Researcher: A tryptophan on a helix stands out at this site on the target, a RidA family protein. The binder is a nanobody, numbered sequentially along its chain.

Target: MARQNVSTGGPWEATIGYSRAVRVGAHVQVSGTTAMTPGGLVGKGDPYAQTIQTCKTIETALRQAGVSLADVVRTRIYMANIDQWQEVGRAHGEVFGNIRPATTMVEVKRLIDPEMLVEIEADAIAPQ

Starting binder: EVQLVESGGGLVQAGGSLRLSCVASGITIGNGYMAWYRQPPGNERDWVATIFRGSTSYADSVKGRFTVSRDNAKNTLYLQMNSLEPEDTATYYCWDFKEDIWGQGTLVTVSS

Computed backbone of the complex, before any changes:
Amino acid sequence: MARQNVSTGGPWEATIGYSRAVRVGAHVQVSGTTAMTPGGLVGKGDPYAQTIQTCKTIETALRQAGVSLADVVRTRIYMANIDQWQEVGRAHGEVFGNIRPATTMVEVKRLIDPEMLVEIEADAIAPQ
Amino acid sequence: EVQLVESGGGLVQAGGSLRLSCVASGITIGNGYMAWYRQPPGNERDWVATIFRGSTSYADSVKGRFTVSRDNAKNTLYLQMNSLEPEDTATYYCWDFKEDIWGQGTLVTVSS
Repeated sequence: MARQNVSTGGPWEATIGYSRAVRVGAHVQVSGTTAMTPGGLVGKGDPYAQTIQTCKTIETALRQAGVSLADVVRTRIYMANIDQWQEVGRAHGEVFGNIRPATTMVEVKRLIDPEMLVEIEADAIAPQ
Repeated sequence: EVQLVESGGGLVQAGGSLRLSCVASGITIGNGYMAWYRQPPGNERDWVATIFRGSTSYADSVKGRFTVSRDNAKNTLYLQMNSLEPEDTATYYCWDFKEDIWGQGTLVTVSS
């Protein structure tokens, strides 16, 4: 099956050896994504805003791989502080409320930068 | 104990240059993940630049004007700031991922 590595030209892709997303056949895997943009972190101190921006960035990667948010079957949500789960859940629900992927939400000890509150990875399966 | 100490801040005219230093003690900075942040007066702390191994990344507001680097022999992280603007006025902090520690900061004031 053909393999597509989606790149956004981020500074760490070559250094760490990862892609924004990878597609093999119908399966698309989007790497852990945060609210960091070329203009800086969106939504400082705001877990809702960070989740919305993260989902926007995931959507862009999915479209580059030839699928859409509607094709997402799984999200995994990694949080710096699980007590913020209601705000993250509200944002996720606004984006995925009609899609309802299989979802994990857990706390992790640290994300890579001290201002990042949430990181999300997503899996999609292209329709036949 | 592990410490980061920034220096090199001061008053400079717009268009000028400064080089900030962050000297680490109690830890070897090596190829580690480290960053510069800044806090403008009365505002939140903002990310400026990150270095990891040989790769760097910059906020759009400083890209092309600022350069992060390090000298492992001196155990020091640098921030070269060129073409300074009044909006660059802030206290600049270095941060180390491994120990999750910050320096005390060095003040940069850019006058017009």

How do they meet?

Modeller: The structures and outcomes here are all computed, with no affinity measured. That tryptophan, target W12, lies against binder Y33 in CDR1 and T50, F52, S55 and S57 in CDR2. Binder CDR3 meets the target loop carrying R110, I112 and P114, while framework residues reach target M36, P38, G39 and K44.

Researcher: What does the binder step S55→A/S57→N do?

Modeller: It is expected to help, and becomes the working design. Alanine keeps touching target W12 but gives up serine's packing and hydrogen bond with T15. Asparagine retains the contacts with target P11 and W12, and binder W47 gains one with target G40. Neither edit can be credited separately.

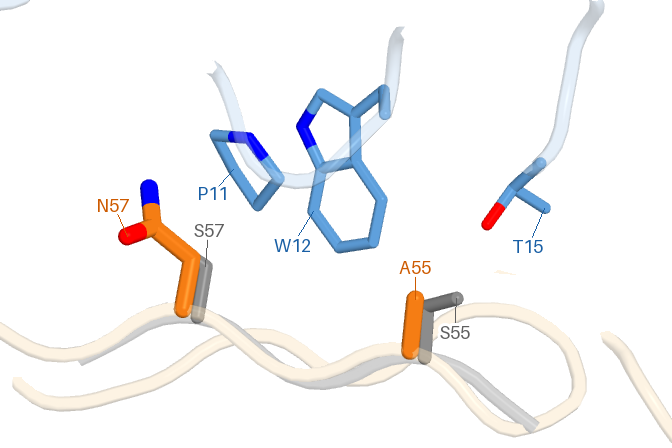
S55→A/S57→N beside target P11, W12 and T15, with old side chains gray, new ones orange and target residues blue. In every panel, a dashed line is a polar contact in that particular model; the description keeps to bonds found in a majority of the models.

Researcher: And N57→M/A59→I, also in CDR2?

Modeller: Another predicted gain, so both carry forward. Methionine still rests on target P11 and W12. Where alanine only grazed target P38, isoleucine lies against G39 and G40, and binder A55 now reaches target T15. Added nonpolar packing may outweigh the contacts lost elsewhere, including binder R45's backbone hydrogen bond to target K44.

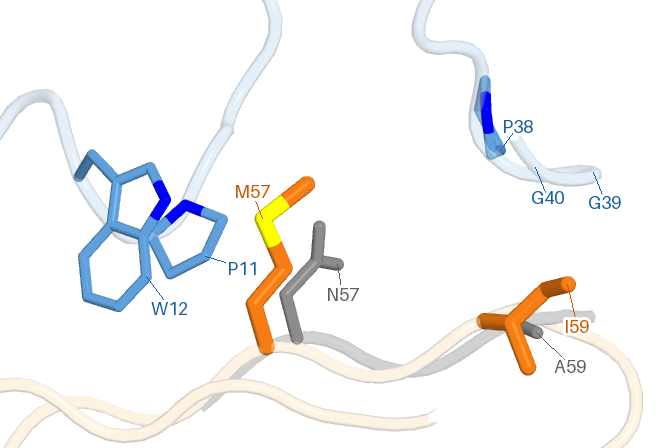
N57→M/A59→I with target P11, W12, P38, G39 and G40.

Researcher: What about F97→P in CDR3?

Modeller: Predicted affinity is far lower, with no reliable binding arrangement. Phenylalanine packs against target R110 and I112, and its backbone hydrogen-bonds to R110. Proline lacks the aromatic ring and constrains the backbone, so it could disturb both interactions.

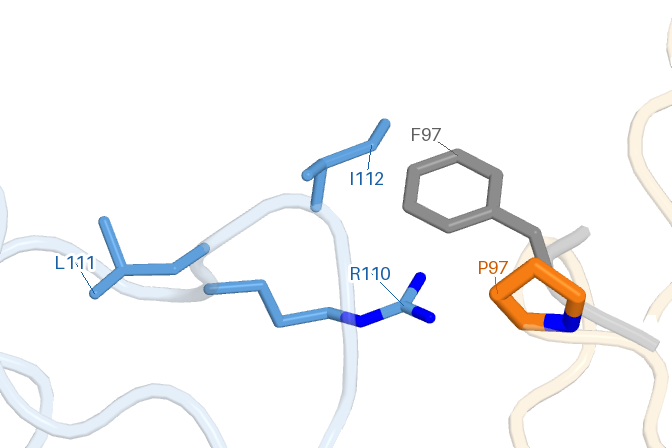
F97→P overlaid on the earlier pose, near target R110, L111 and I112.

Researcher: How does T56→S fare?

Modeller: The prediction is essentially unchanged, and threonine stays. Either side chain only brushes target P11 and W12 from CDR2. Binder A55 loses its contact with target T15, at no evident cost.

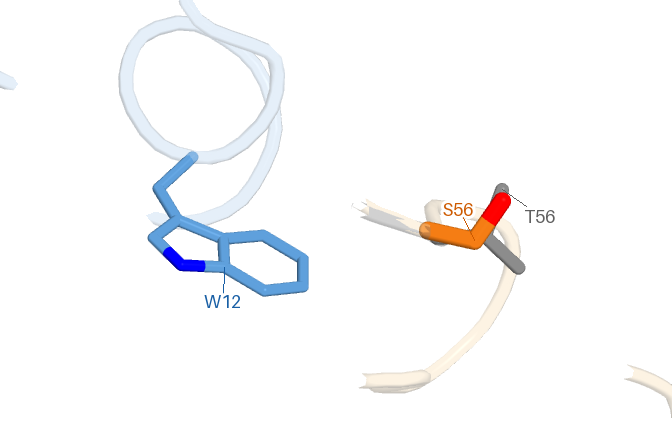
T56→S near target W12.

Researcher: What happens with A55→L/I59→T?

Modeller: The pair comes out far behind in the prediction, which cannot place the binder with confidence. Leucine may crowd target W12 and T15, where alanine fits, or threonine may cover G39 and G40 less well than isoleucine.

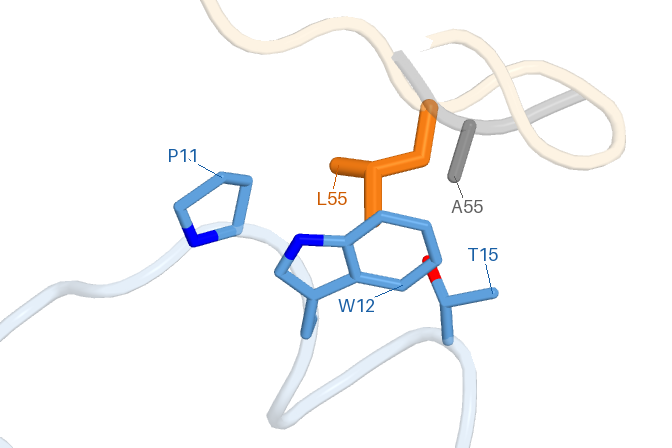
A55→L beside target P11, W12 and T15.

Researcher: And I59→A/F97→Y?

Modeller: A large predicted loss, with the pose left uncertain. Alanine removes the side-chain reach toward target G39 and G40, while tyrosine adds a hydroxyl near R110 and I112. Earlier designs docked with A59, which casts suspicion on tyrosine without isolating it.

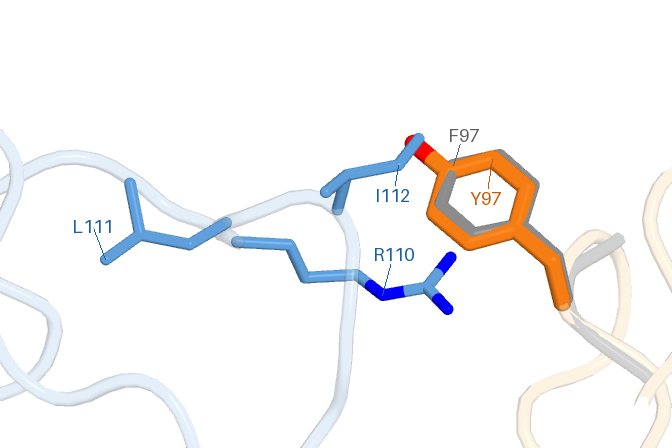
F97→Y laid onto the earlier pose, with target R110, L111 and I112.

Researcher: What comes of Y33→F/A55→S?

Modeller: It is expected to hurt badly, and no dependable pose emerges. Binder Y33 contacts target W12, I112 and D113, and hydrogen-bonds to D113. Phenylalanine keeps the ring but lacks the hydroxyl. Since the starting design accommodates S55 beside target W12 and T15, that missing hydroxyl is the likelier cause.

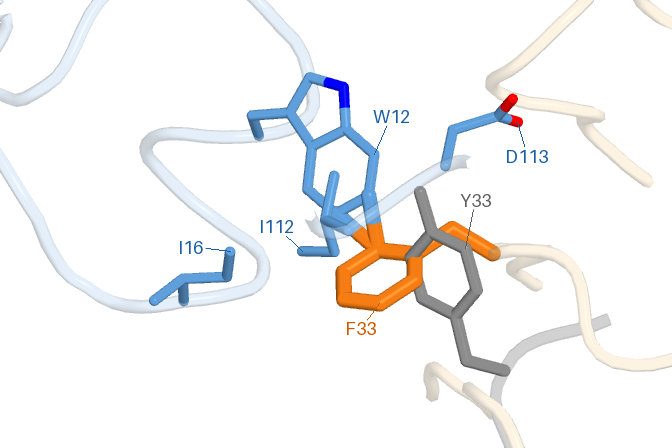
Y33→F among target W12, I16, I112 and D113.

Researcher: How about I51→H/F97→L?

Modeller: Predicted affinity falls sharply, and the docking is unresolved. Leucine is nonpolar but offers target R110 and I112 no flat ring. Binder I51 hardly meets target W12, so any harm from histidine might come through the shape of CDR2.

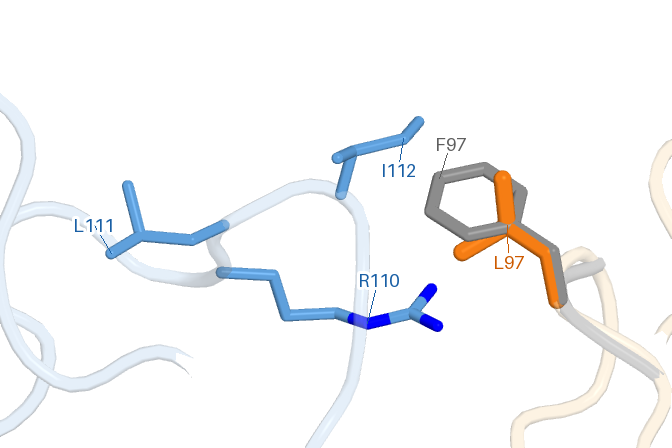
F97→L superimposed on the earlier pose, beside target R110, L111 and I112.

Researcher: And F97→Q alone?

Modeller: That is a large predicted loss, without a trustworthy pose. A flexible, polar amide replaces the ring against target R110 and I112. Together with the other replacements here, this suggests a preference for phenylalanine's particular shape and nonpolar surface.

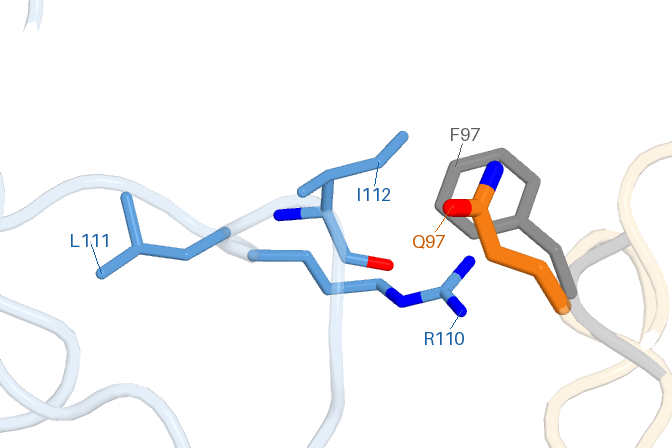
F97→Q placed on the earlier pose, by target R110, L111 and I112.

Researcher: What does F52→S/A55→I give?

Modeller: It comes out far behind in the prediction, with no settled placement. Both original residues sit against target W12 and T15. Serine removes a broad ring and isoleucine adds branched bulk next to it, so either could spoil the fit.

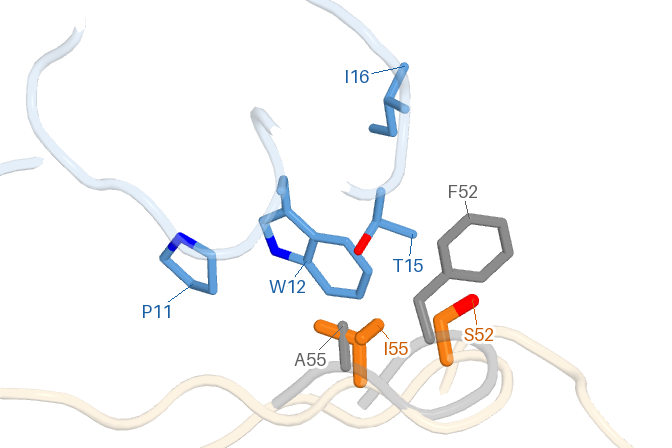
F52→S/A55→I with target P11, W12, T15 and I16.

Researcher: What about T56→I?

Modeller: Predicted affinity is higher, and isoleucine joins the working design. Like threonine, it merely skims target P11 and W12, so the contacts do not explain the gain.

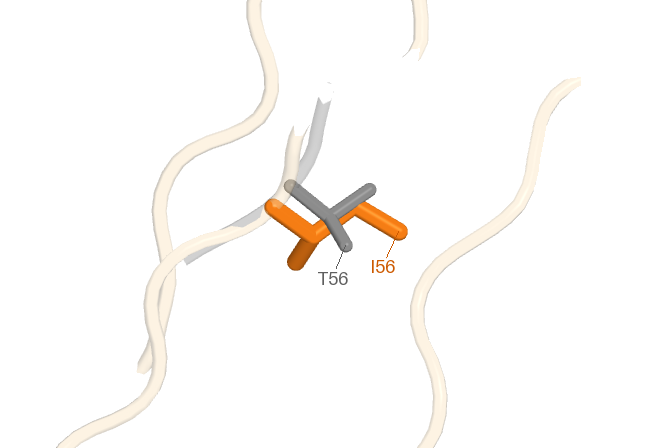
T56→I, with no target residue close enough to draw.

Researcher: And Y33→V/R53→H?

Modeller: The step is expected to hurt greatly, leaving no credible pose. Valine lacks both the ring that meets target W12 and I112 and the hydroxyl for D113. Binder R53, in CDR2, hydrogen-bonds to the backbone of target T15, which the shorter histidine may not reach.

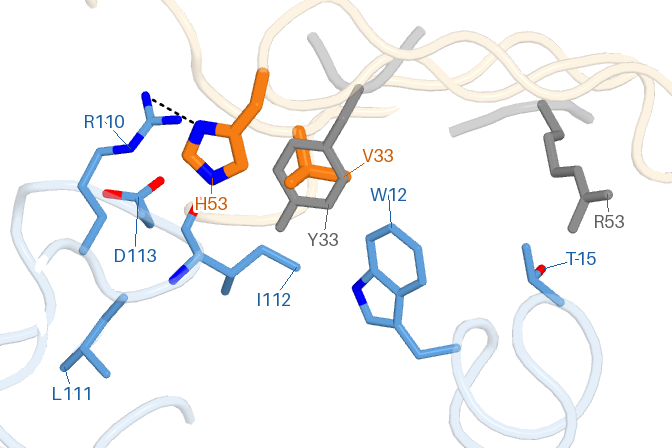
Y33→V/R53→H with target W12, T15, R110, I112 and D113.

Researcher: How does T50→V/K98→R do?

Modeller: It brings a large predicted loss and an unreliable docking. Valine swaps a hydroxyl for a methyl against target W12. In CDR3, arginine keeps the positive charge of a lysine that scarcely contacts target R110. Both edits are conservative, and the contacts leave the drop unexplained.

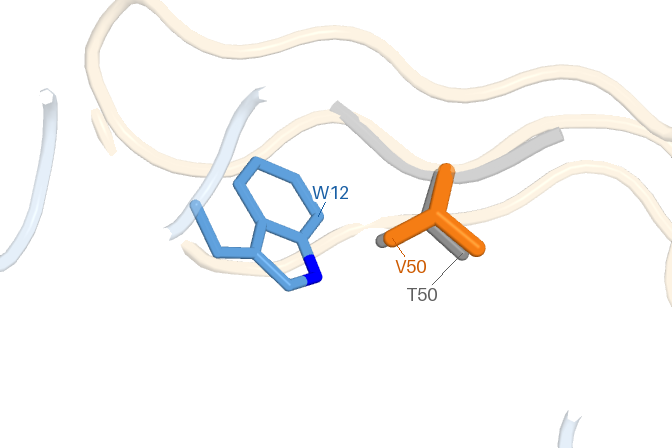
T50→V overlaid on the earlier pose, beside target W12.

Researcher: What about Y33→W/I51→L?

Modeller: Predicted affinity is much lower, with no convincing pose. Tryptophan may be too bulky between target W12 and I112, and it lacks tyrosine's hydroxyl for D113. Binder I51 has little contact with target W12, but an indirect effect of leucine remains possible.

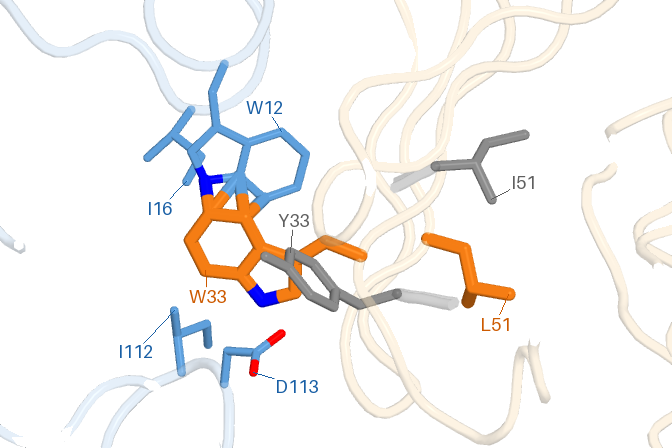
Y33→W/I51→L with target W12, I16, I112 and D113.

Researcher: And D100→I in CDR3?

Modeller: It falls far behind in the prediction. Isoleucine still touches target R110, as aspartate does, but cannot complement its positive charge. Binder Y33 also loses its packing with target D113, and a new hydrogen bond from binder Y37 to D113 apparently does not compensate.

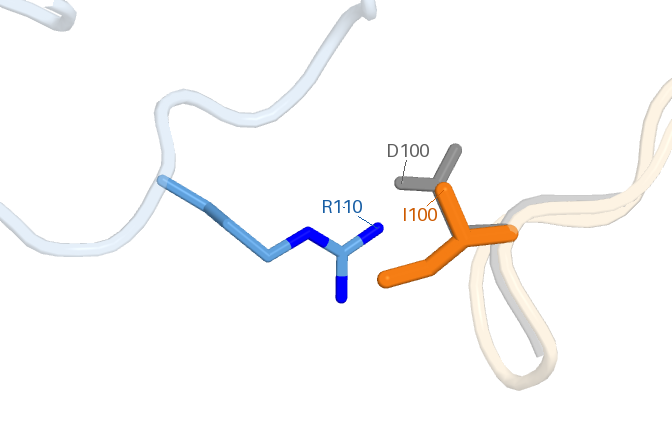
D100→I beside target R110.

Researcher: What does D100→N show?

Modeller: Again, a large predicted loss. Asparagine keeps roughly the same shape and the contact with target R110, while binder Y33 loses packing against target W12 and D113. Both replacements remove the negative charge, which suggests it matters, even though the starting design's salt bridge to R110 is absent from the working design.

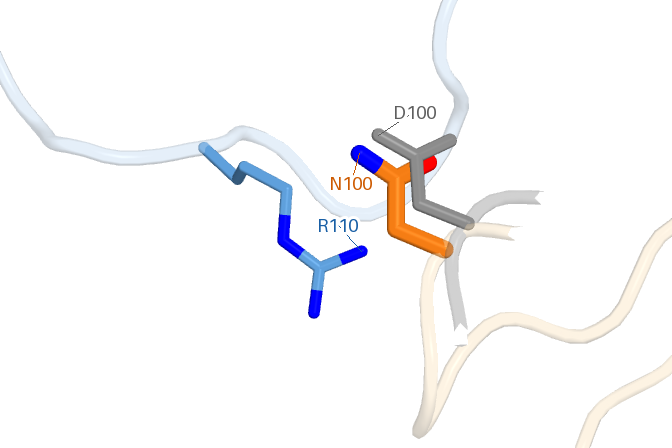
D100→N next to target R110.

Researcher: And F52→L?

Modeller: It is expected to hurt considerably. Leucine keeps the contact with target W12 but loses T15, and binder Y33 no longer packs against target D113. Phenylalanine's broader ring probably spans the two helix residues in a way that neither leucine nor serine can.

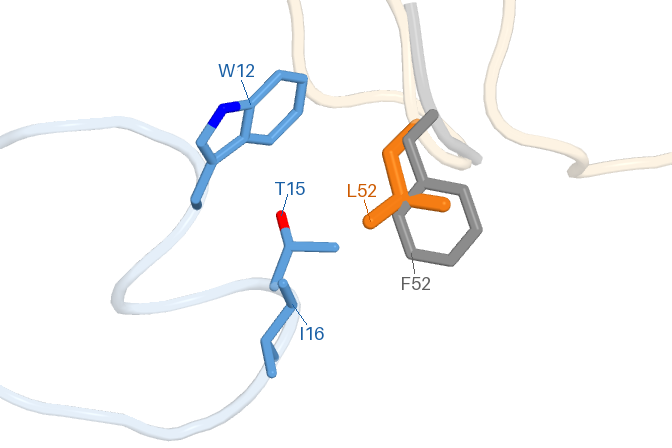
F52→L beside target W12, T15 and I16.

Researcher: Which design is best overall?

Modeller: The one carrying S55→A/T56→I/S57→M/A59→I, all in CDR2. Its predicted affinity is far higher than the starting design's, though the modelled interface is only moderately confident.

Final binder: EVQLVESGGGLVQAGGSLRLSCVASGITIGNGYMAWYRQPPGNERDWVATIFRGAIMYIDSVKGRFTVSRDNAKNTLYLQMNSLEPEDTATYYCWDFKEDIWGQGTLVTVSS

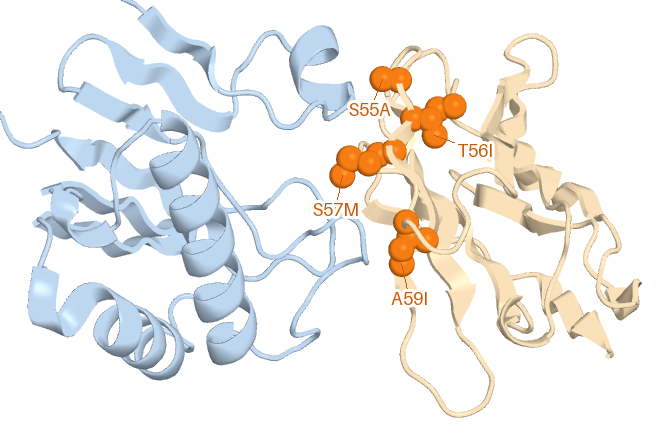
The whole final complex, with the target pale blue, the binder pale orange and side chains that differ from the start as orange spheres.

Researcher: So what does this target want from a binder?

Modeller: The predictions favor enclosing target W12 while holding the loop from R110 to P114. Single edits give the clearest support: binder F52 for a ring across target W12 and T15, F97 for a ring against R110 and I112, and an acidic D100 near R110. Paired edits also point to binder Y33, whose ring and hydroxyl link target W12 to I112 and D113.

Around that core, the predictions favor nonpolar CDR2 side chains: a small one at 55, methionine at 57 over target P11 and W12, isoleucine at 59 over G39 and G40, and isoleucine at 56 for reasons that remain unclear. Binder D46's salt bridge to target K44, and the packing of binder Y37, W95 and W102 on target P114, persist but are untested. The predictions argue against replacing F52 or F97 or neutralizing D100 and, more tentatively, against altering Y33 or adding bulk at 55.